The target is a PDZ domain-containing protein from Actinomycetota, possibly just one domain of it, with this sequence: MIKVDAPPSLLEPLRLADSSDVAVGDAVLAIGSPFGLEGTLTSGIVSALHRQMTAPNDFTITDTIQTDAAINHGNSGGPLLDLRGRVIGVNAQIESDSGGSDGVGFAIPSNTVRSIARQLIERGEVRHAYLGITMVAVPGGVAVTKVQTGTPAERAGLRAATSSKTVHGQERPTGGDIITAFAGLRIDSAEALQSAVDARRPGDEVSITILRNGEQLTIDVTLAVRPARPS

Our starting binder is a nanobody, numbered sequentially rather than by an antibody scheme: QVQLQESGGGLVQPGGSLRLSCAASGSIFPPATMGWYRQAPGKQREQVATITRGGSTNYADSVKGRFTISRDNAKNTVYLQMNSLKPEDTAVYYCNAENSLSPYLYEESWGQGTQVTVSS

Here is the predicted structure of the unmutated complex.
Amino acid sequence: MIKVDAPPSLLEPLRLADSSDVAVGDAVLAIGSPFGLEGTLTSGIVSALHRQMTAPNDFTITDTIQTDAAINHGNSGGPLLDLRGRVIGVNAQIESDSGGSDGVGFAIPSNTVRSIARQLIERGEVRHAYLGITMVAVPGGVAVTKVQTGTPAERAGLRAATSSKTVHGQERPTGGDIITAFAGLRIDSAEALQSAVDARRPGDEVSITILRNGEQLTIDVTLAVRPARPS
Amino acid sequence: QVQLQESGGGLVQPGGSLRLSCAASGSIFPPATMGWYRQAPGKQREQVATITRGGSTNYADSVKGRFTISRDNAKNTVYLQMNSLKPEDTAVYYCNAENSLSPYLYEESWGQGTQVTVSS
Repeated sequence: MIKVDAPPSLLEPLRLADSSDVAVGDAVLAIGSPFGLEGTLTSGIVSALHRQMTAPNDFTITDTIQTDAAINHGNSGGPLLDLRGRVIGVNAQIESDSGGSDGVGFAIPSNTVRSIARQLIERGEVRHAYLGITMVAVPGGVAVTKVQTGTPAERAGLRAATSSKTVHGQERPTGGDIITAFAGLRIDSAEALQSAVDARRPGDEVSITILRNGEQLTIDVTLAVRPARPS
Repeated sequence: QVQLQESGGGLVQPGGSLRLSCAASGSIFPPATMGWYRQAPGKQREQVATITRGGSTNYADSVKGRFTISRDNAKNTVYLQMNSLKPEDTAVYYCNAENSLSPYLYEESWGQGTQVTVSS
């Protein structure tokens, strides 16, 4: 048991930033554990946002910040900071089969960390909402190409594309729904939909705005608990 | 979004062979599932073969024993070796990648297609 008897100013916690304000090109610092005496400090920029990581068990880790700051054993699990000293993410080390990091590191965004921490404090577990579709990005939204059986998407009556055509070398699914907004948030990419779903709780009733046969419609979806995956 | 570039199509005589390649770019990690689909004039696009990142394959009945799908995860590339080609294999062949954003939320991408013509 360790008791800390220090001035309040020495115990000020790092502030979590709103990671939705993070932009590509922002300067960052990756720091090891603040309680470790041998933490590693590295620097870089945000090189991409809303990236996914595939874990060794093929489970995809959602919505990450990509950085060229070196992430290694010394700073993995520590904070990724902006230049104001605010936490924008938590560093995540990955192993590359290509034989090196290649200047690519990842961090879990602070908004994601905050959401997970709240759930663990309240429930002792993390419960994820889910929808159950395959989609293709299109101008102004995401086109539904598959609706999985037994999912919130199926129960809500989302329709998968029945055909497709190529426009300027790009796939354009036809005959199904195009999602343009989710819970009042504009959806202009697959990553935007992923983030919007992740921000919701199982059991939430949300409105989805779609284009169906050229007509804008609003449908209600009740999200469900994502099935747990055996370890 | 993952970008897909097909190559290897062309004109071949019946009984011949072709090898299609599709390179994926714009993703840090290999897509969870890659595959080949084809569309003949006047017909619906049909699945030819798929392969998961872990190497599990699925083939349409019409190509089993003649076509082999493989992938090189380090190069983000999927291949279709097509042997014993028949005139009915004539179609535009499209590469597909399906990337899992999370369990039960997927984004798929398609290539522009490469023409395969089997004729005497």

The site centers on a target strand, Ile133 to Val136, beside a helix carrying Ala190, Leu193 and Gln194. The nanobody's CDR3 lies along that strand, making backbone hydrogen bonds through Tyr104, Tyr106 and Glu108. Further out, binder Glu98 forms a salt bridge with target Lys146, and binder Arg45 with target Glu171.

Every structure and outcome here comes from prediction, with no affinity measured. We compare each variant with the best design so far, which we call the template.

We begin with p.Glu108Met. This CDR3 glutamate rests against the target's Thr134, Val136 and Thr145, and hydrogen bonds to Thr145 and to the backbone of Met135. For the binder in complex with the target, the mutation is predicted to reduce affinity, so we keep the starting design. No reliable binding pose emerges. Methionine has similar reach but no carboxylate, so losing the hydrogen bond to Thr145 is a plausible cause.

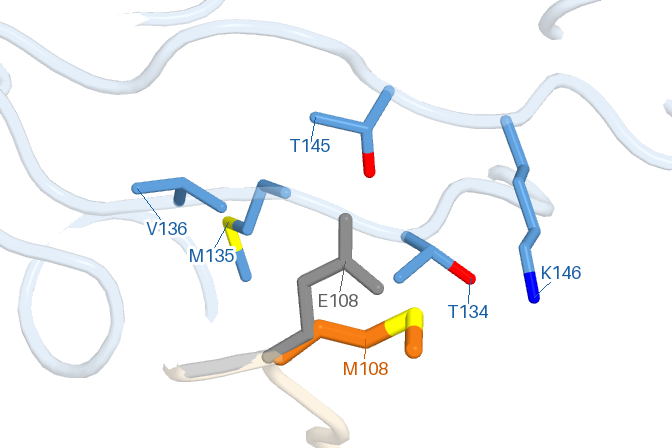
Here p.Glu108Met is laid onto the template's pose near target Thr134, Val136 and Thr145, with the old side chain gray, the new one orange and target residues blue. In every panel, a dashed line is a polar contact in that particular model; only those that persist from model to model count as bonds in the text.

Next is p.Leu105Phe, also in CDR3. The leucine nestles between the target's strand and helix, touching Ile133, Met135, Leu193 and Gln194. The phenylalanine variant is a probable impairment, and we set it aside. Its position on the target is uncertain. Both side chains are hydrophobic, which suggests a problem of shape: a broad, rigid ring may not fit where leucine does.

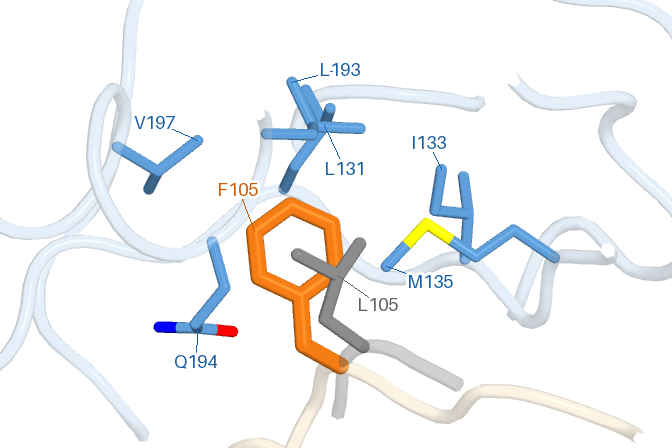
We see p.Leu105Phe among target Ile133, Met135, Leu193 and Gln194.

Now we move to CDR1 for p.Ile28His, where the isoleucine has no consistent contact with the target. The binder carrying histidine is predicted to outperform the template by a wide margin, and it becomes our new template. His28 itself only grazes target Thr54. Over in CDR3, though, Pro103 gains contact with target Pro230, and Tyr104 with target Arg229. The benefit may be indirect, through how the nanobody sits, since the histidine's own contact hardly explains it.

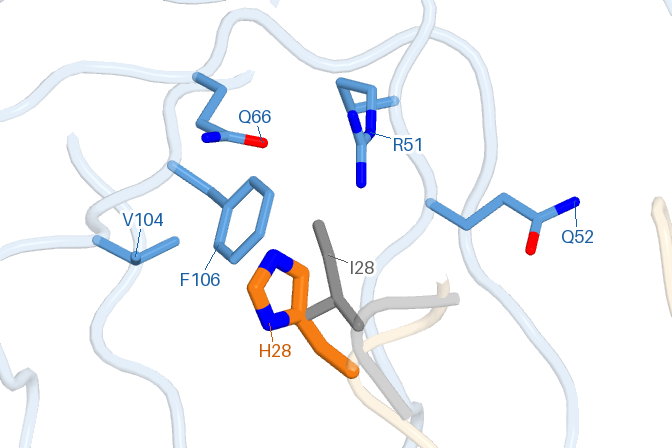
This is p.Ile28His, with target Arg51, Gln52 and Gln66.

With His28 in place, consider p.Pro103Leu. This CDR3 proline leans against Arg226 and Pro230 in the target's C-terminal loop. The substitution is predicted to reduce affinity sharply, so the proline stays. The variant cannot be placed on the target with confidence. Proline's ring restricts the backbone, and leucine probably gives up that restraint while adding bulk that is hard to accommodate.

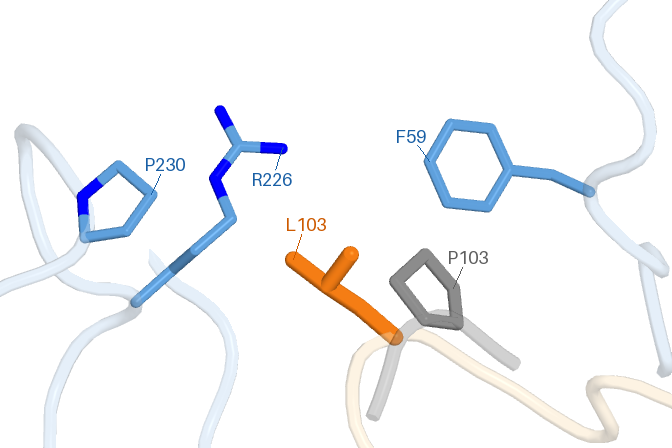
The mutation p.Pro103Leu appears with target Phe59, Arg226 and Pro230.

Back in CDR1, p.His28Tyr replaces the histidine that brushes target Thr54. In the modelled complex this is an affinity-reducing change, and we retain histidine. The tyrosine lies against the target's Val104 and Phe106, so it finds more to touch and still does worse. Perhaps the larger ring favors a slightly different seating of the binder, but the contacts leave the reason open.

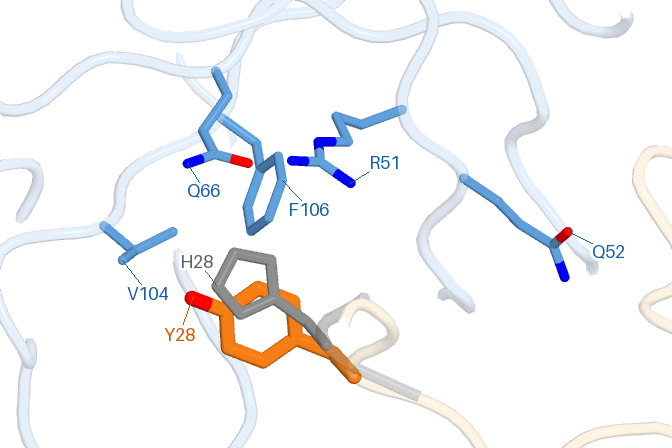
Here is p.His28Tyr beside target Val104 and Phe106.

In CDR2 we have p.Arg53Lys. The arginine forms a salt bridge with target Asp58 in the starting design, but in the present template the two scarcely meet. Lysine here is a probable wash, and the template is unchanged. Lys53 makes no lasting contact with the target, while the framework's Arg45 settles against target Glu171. Exchanging one positive side chain for another at such a marginal contact presumably matters little.

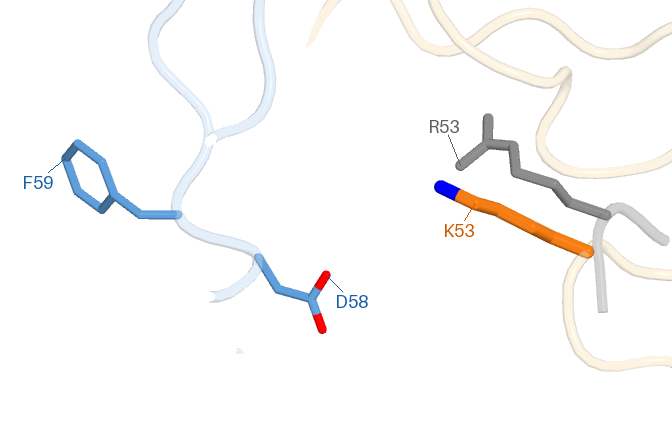
We see p.Arg53Lys with target Asp58 and Phe59.

Now take p.Leu101Asp in CDR3. The leucine sits against Ala190 and Gln194 on the target's helix, and its backbone hydrogen bonds to Gln194. The binder carrying aspartate is predicted to underperform the template badly, and we drop it. We get no trustworthy pose. A short, charged side chain probably covers this helical face poorly, and shielding a carboxylate from water is costly without a partner for it.

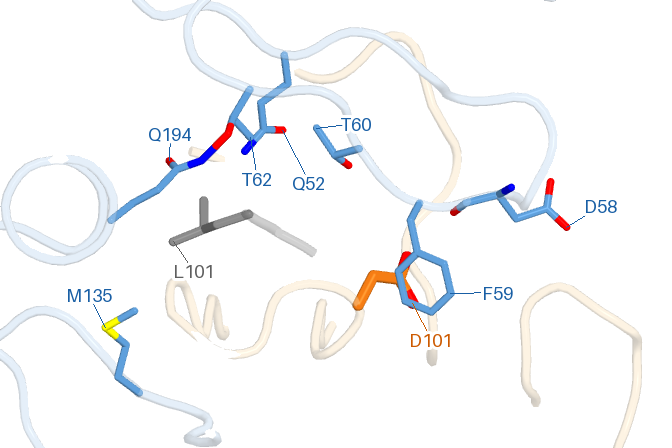
The mutation p.Leu101Asp is laid onto the template's pose, with target Phe59, Thr60 and Gln194.

With p.His28Val, we again replace the histidine and its faint contact with target Thr54. The substitution greatly reduces predicted affinity, so histidine remains. Valine touches target Arg51, and binder Glu108 gains close contact with target Thr145, but binder Pro103 loses target Pro230. That contact appears when histidine replaces isoleucine, another branched hydrophobic residue. This fits the idea that position 28 influences how CDR3 sits, although it doesn't tell us how.

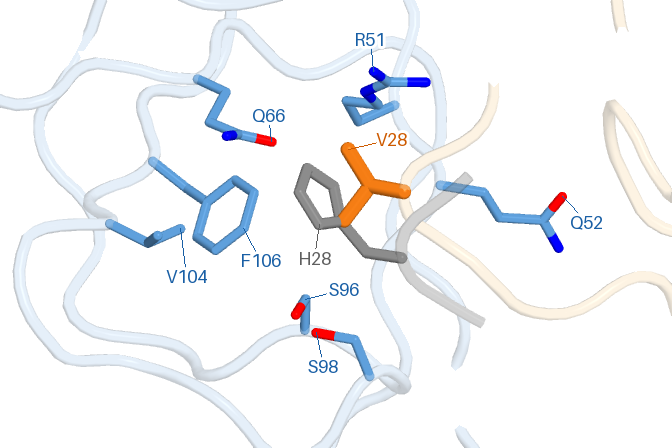
This is p.His28Val, with target Arg51, Gln52 and Gln66.

Next comes p.Glu108Val. In this template, the glutamate lies against target Thr134 and Val136, keeping its hydrogen bonds to Thr145 and the Met135 backbone. For the complex, we predict a strongly affinity-reducing change, and we do not carry it forward. The binding pose is unresolved. Valine generally suits strands, but it is short and nonpolar, and its side chain cannot take over the hydrogen bond to Thr145.

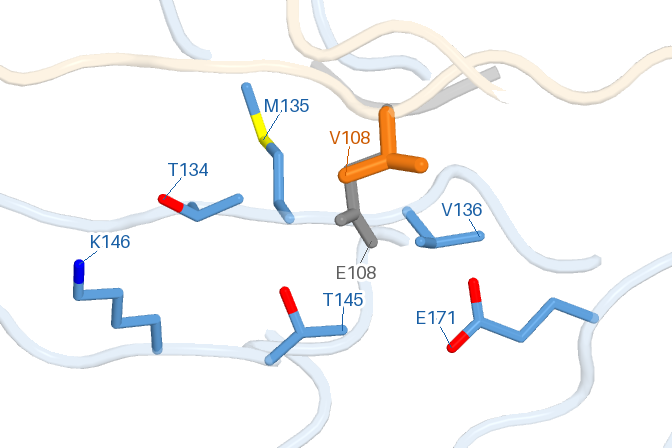
Here p.Glu108Val is drawn with target Thr134, Val136 and Thr145.

At the same position, p.Glu108Ile replaces that glutamate, with its contacts along the target's strand and its bond to Thr145. Isoleucine is a probable impairment, and a large one, so Glu108 stays. Again there is no dependable pose. Methionine, valine and isoleucine differ in length and branching, yet all fall short, which points to the missing polar group. Whether the negative charge itself matters remains untested.

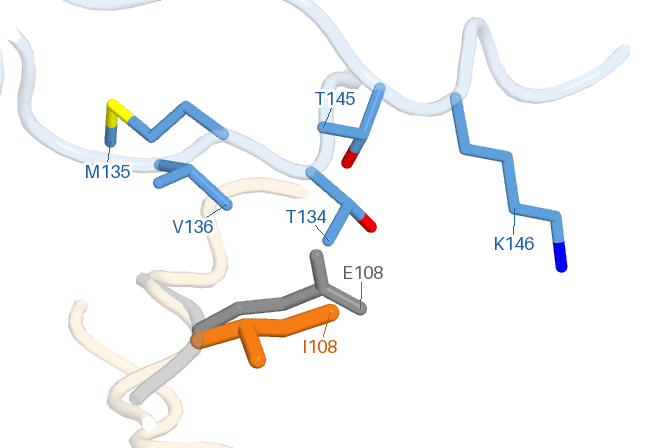
We see p.Glu108Ile with target Met135, Thr145 and Lys146.

Then we have p.Leu101Gln, at the leucine that meets Ala190 and Gln194 on the target's helix. The binder carrying glutamine is expected to fall far below the template in binding, and we keep leucine. The prediction settles on no convincing arrangement. Glutamine is neutral, so charge alone seems unlikely to explain the aspartate result. Both mutations take away a hydrophobic side chain.

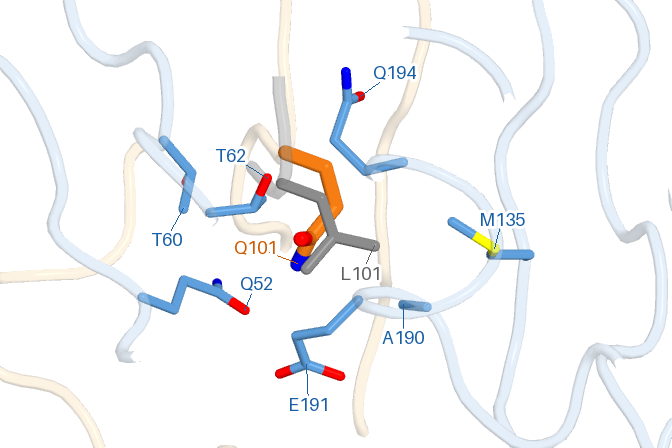
The mutation p.Leu101Gln appears with target Ala190, Glu191 and Gln194.

With p.Leu101Glu, we exchange the same leucine, which covers target Ala190 and Gln194, for a longer acid. The substitution is computed to reduce affinity severely, leaving the template as it is. Here too the pose is in doubt. Extra reach does not rescue a carboxylate, and the simplest reading of all three replacements is that this patch prefers a nonpolar partner.

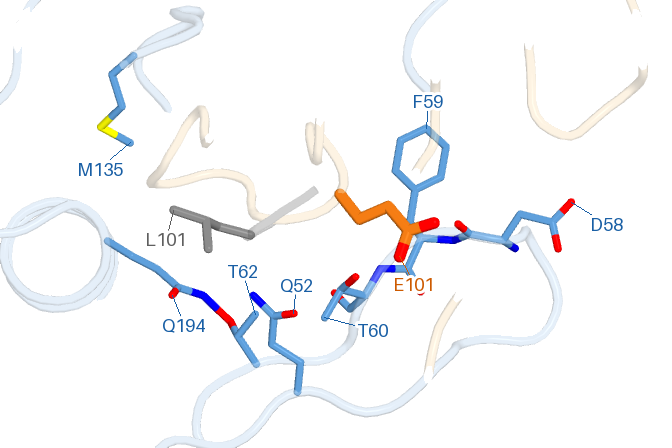
Here p.Leu101Glu is laid onto the template's pose, with target Phe59, Thr60 and Gln194.

We return to the proline that contacts target Arg226 and Pro230 for p.Pro103Ser. In complex with the target, this is predicted to be an affinity-reducing change, so we keep proline. Serine still touches Arg226 but no longer reaches Pro230, and the binder's neighboring Tyr104 loses target Arg229. Since both small serine and bulky leucine do worse, proline's compact ring and backbone restraint probably help hold this turn against the target's loop.

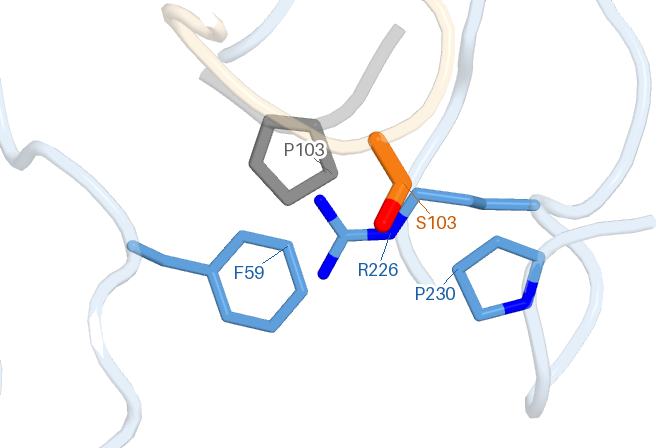
This is p.Pro103Ser, with target Phe59, Arg226 and Pro230.

One residue earlier is p.Ser102Ile. The serine only skims target Gln194 and Arg226. Isoleucine is a probable impairment, by a wide margin, and serine stays. No clear pose is found. Such light contacts don't explain so large an effect, though a bulky, branched side chain might crowd the target's helix or disturb the turn in CDR3.

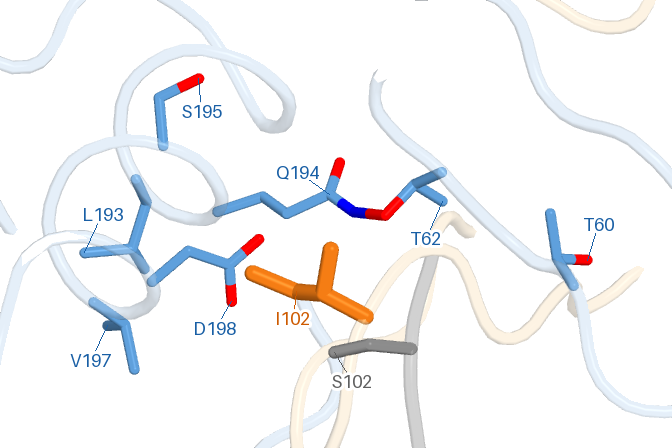
The mutation p.Ser102Ile is laid onto the template's pose, with target Gln194, Val197 and Asp198.

Now consider p.Ser100Glu, at a CDR3 serine with no regular contact with the target. The binder carrying glutamate is predicted to outperform the template substantially, and it takes over as template. Glu100 lies against target Arg229 and forms a salt bridge with it. Binder Pro103 trades target Pro230 for Arg229, Tyr104 gives up its contact and hydrogen bond with Arg229, and Glu98 gains close contact with target Lys146. The binder's Arg53 also ends up near Arg229, a like-charge pairing. The new salt bridge likely outweighs these costs, because glutamate brings both the reach and the complementary charge that serine lacks.

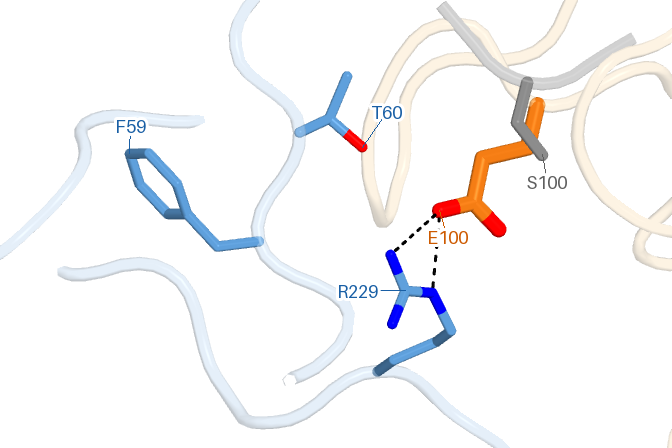
We see p.Ser100Glu with target Arg229, Phe59 and Thr60.

The best design overall carries p.Ile28His and p.Ser100Glu. It ranks far above the start in predicted binding, and its interface is modelled with confidence. Here is its sequence: QVQLQESGGGLVQPGGSLRLSCAASGSHFPPATMGWYRQAPGKQREQVATITRGGSTNYADSVKGRFTISRDNAKNTVYLQMNSLKPEDTAVYYCNAENELSPYLYEESWGQGTQVTVSS

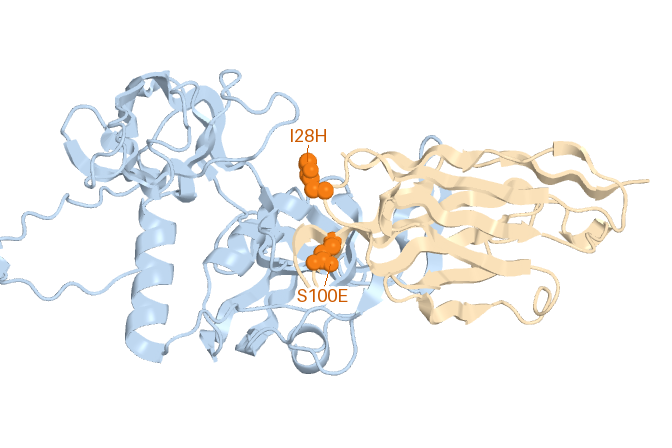
The whole final complex has the target in pale blue and the binder in pale orange, with the side chains changed from the start as orange spheres.

So what does this target want from a binder? The predictions favor a CDR3 that pairs its backbone with the target's strand through Tyr104, Tyr106 and Glu108. They favor leucine at binder position 105, between the strand and helix, and a hydrophobic side chain such as leucine at 101, against target Ala190 and Gln194. The turn does best with a small serine at 102 and proline at 103.

Around that core, they favor polar groups with specific partners: binder Glu108 for target Thr145, and binder Glu100 for target Arg229. The binder's Glu98 and Arg45 supply further salt bridges, although they, like the two tyrosines, go untested. Histidine is preferred at binder position 28 for reasons the contacts don't settle, and position 53 accepts arginine or lysine.

The predictions argue against polar or acidic side chains at 101, phenylalanine at 105, nonpolar replacements at 108, and added bulk or loss of proline in the turn at 102 and 103.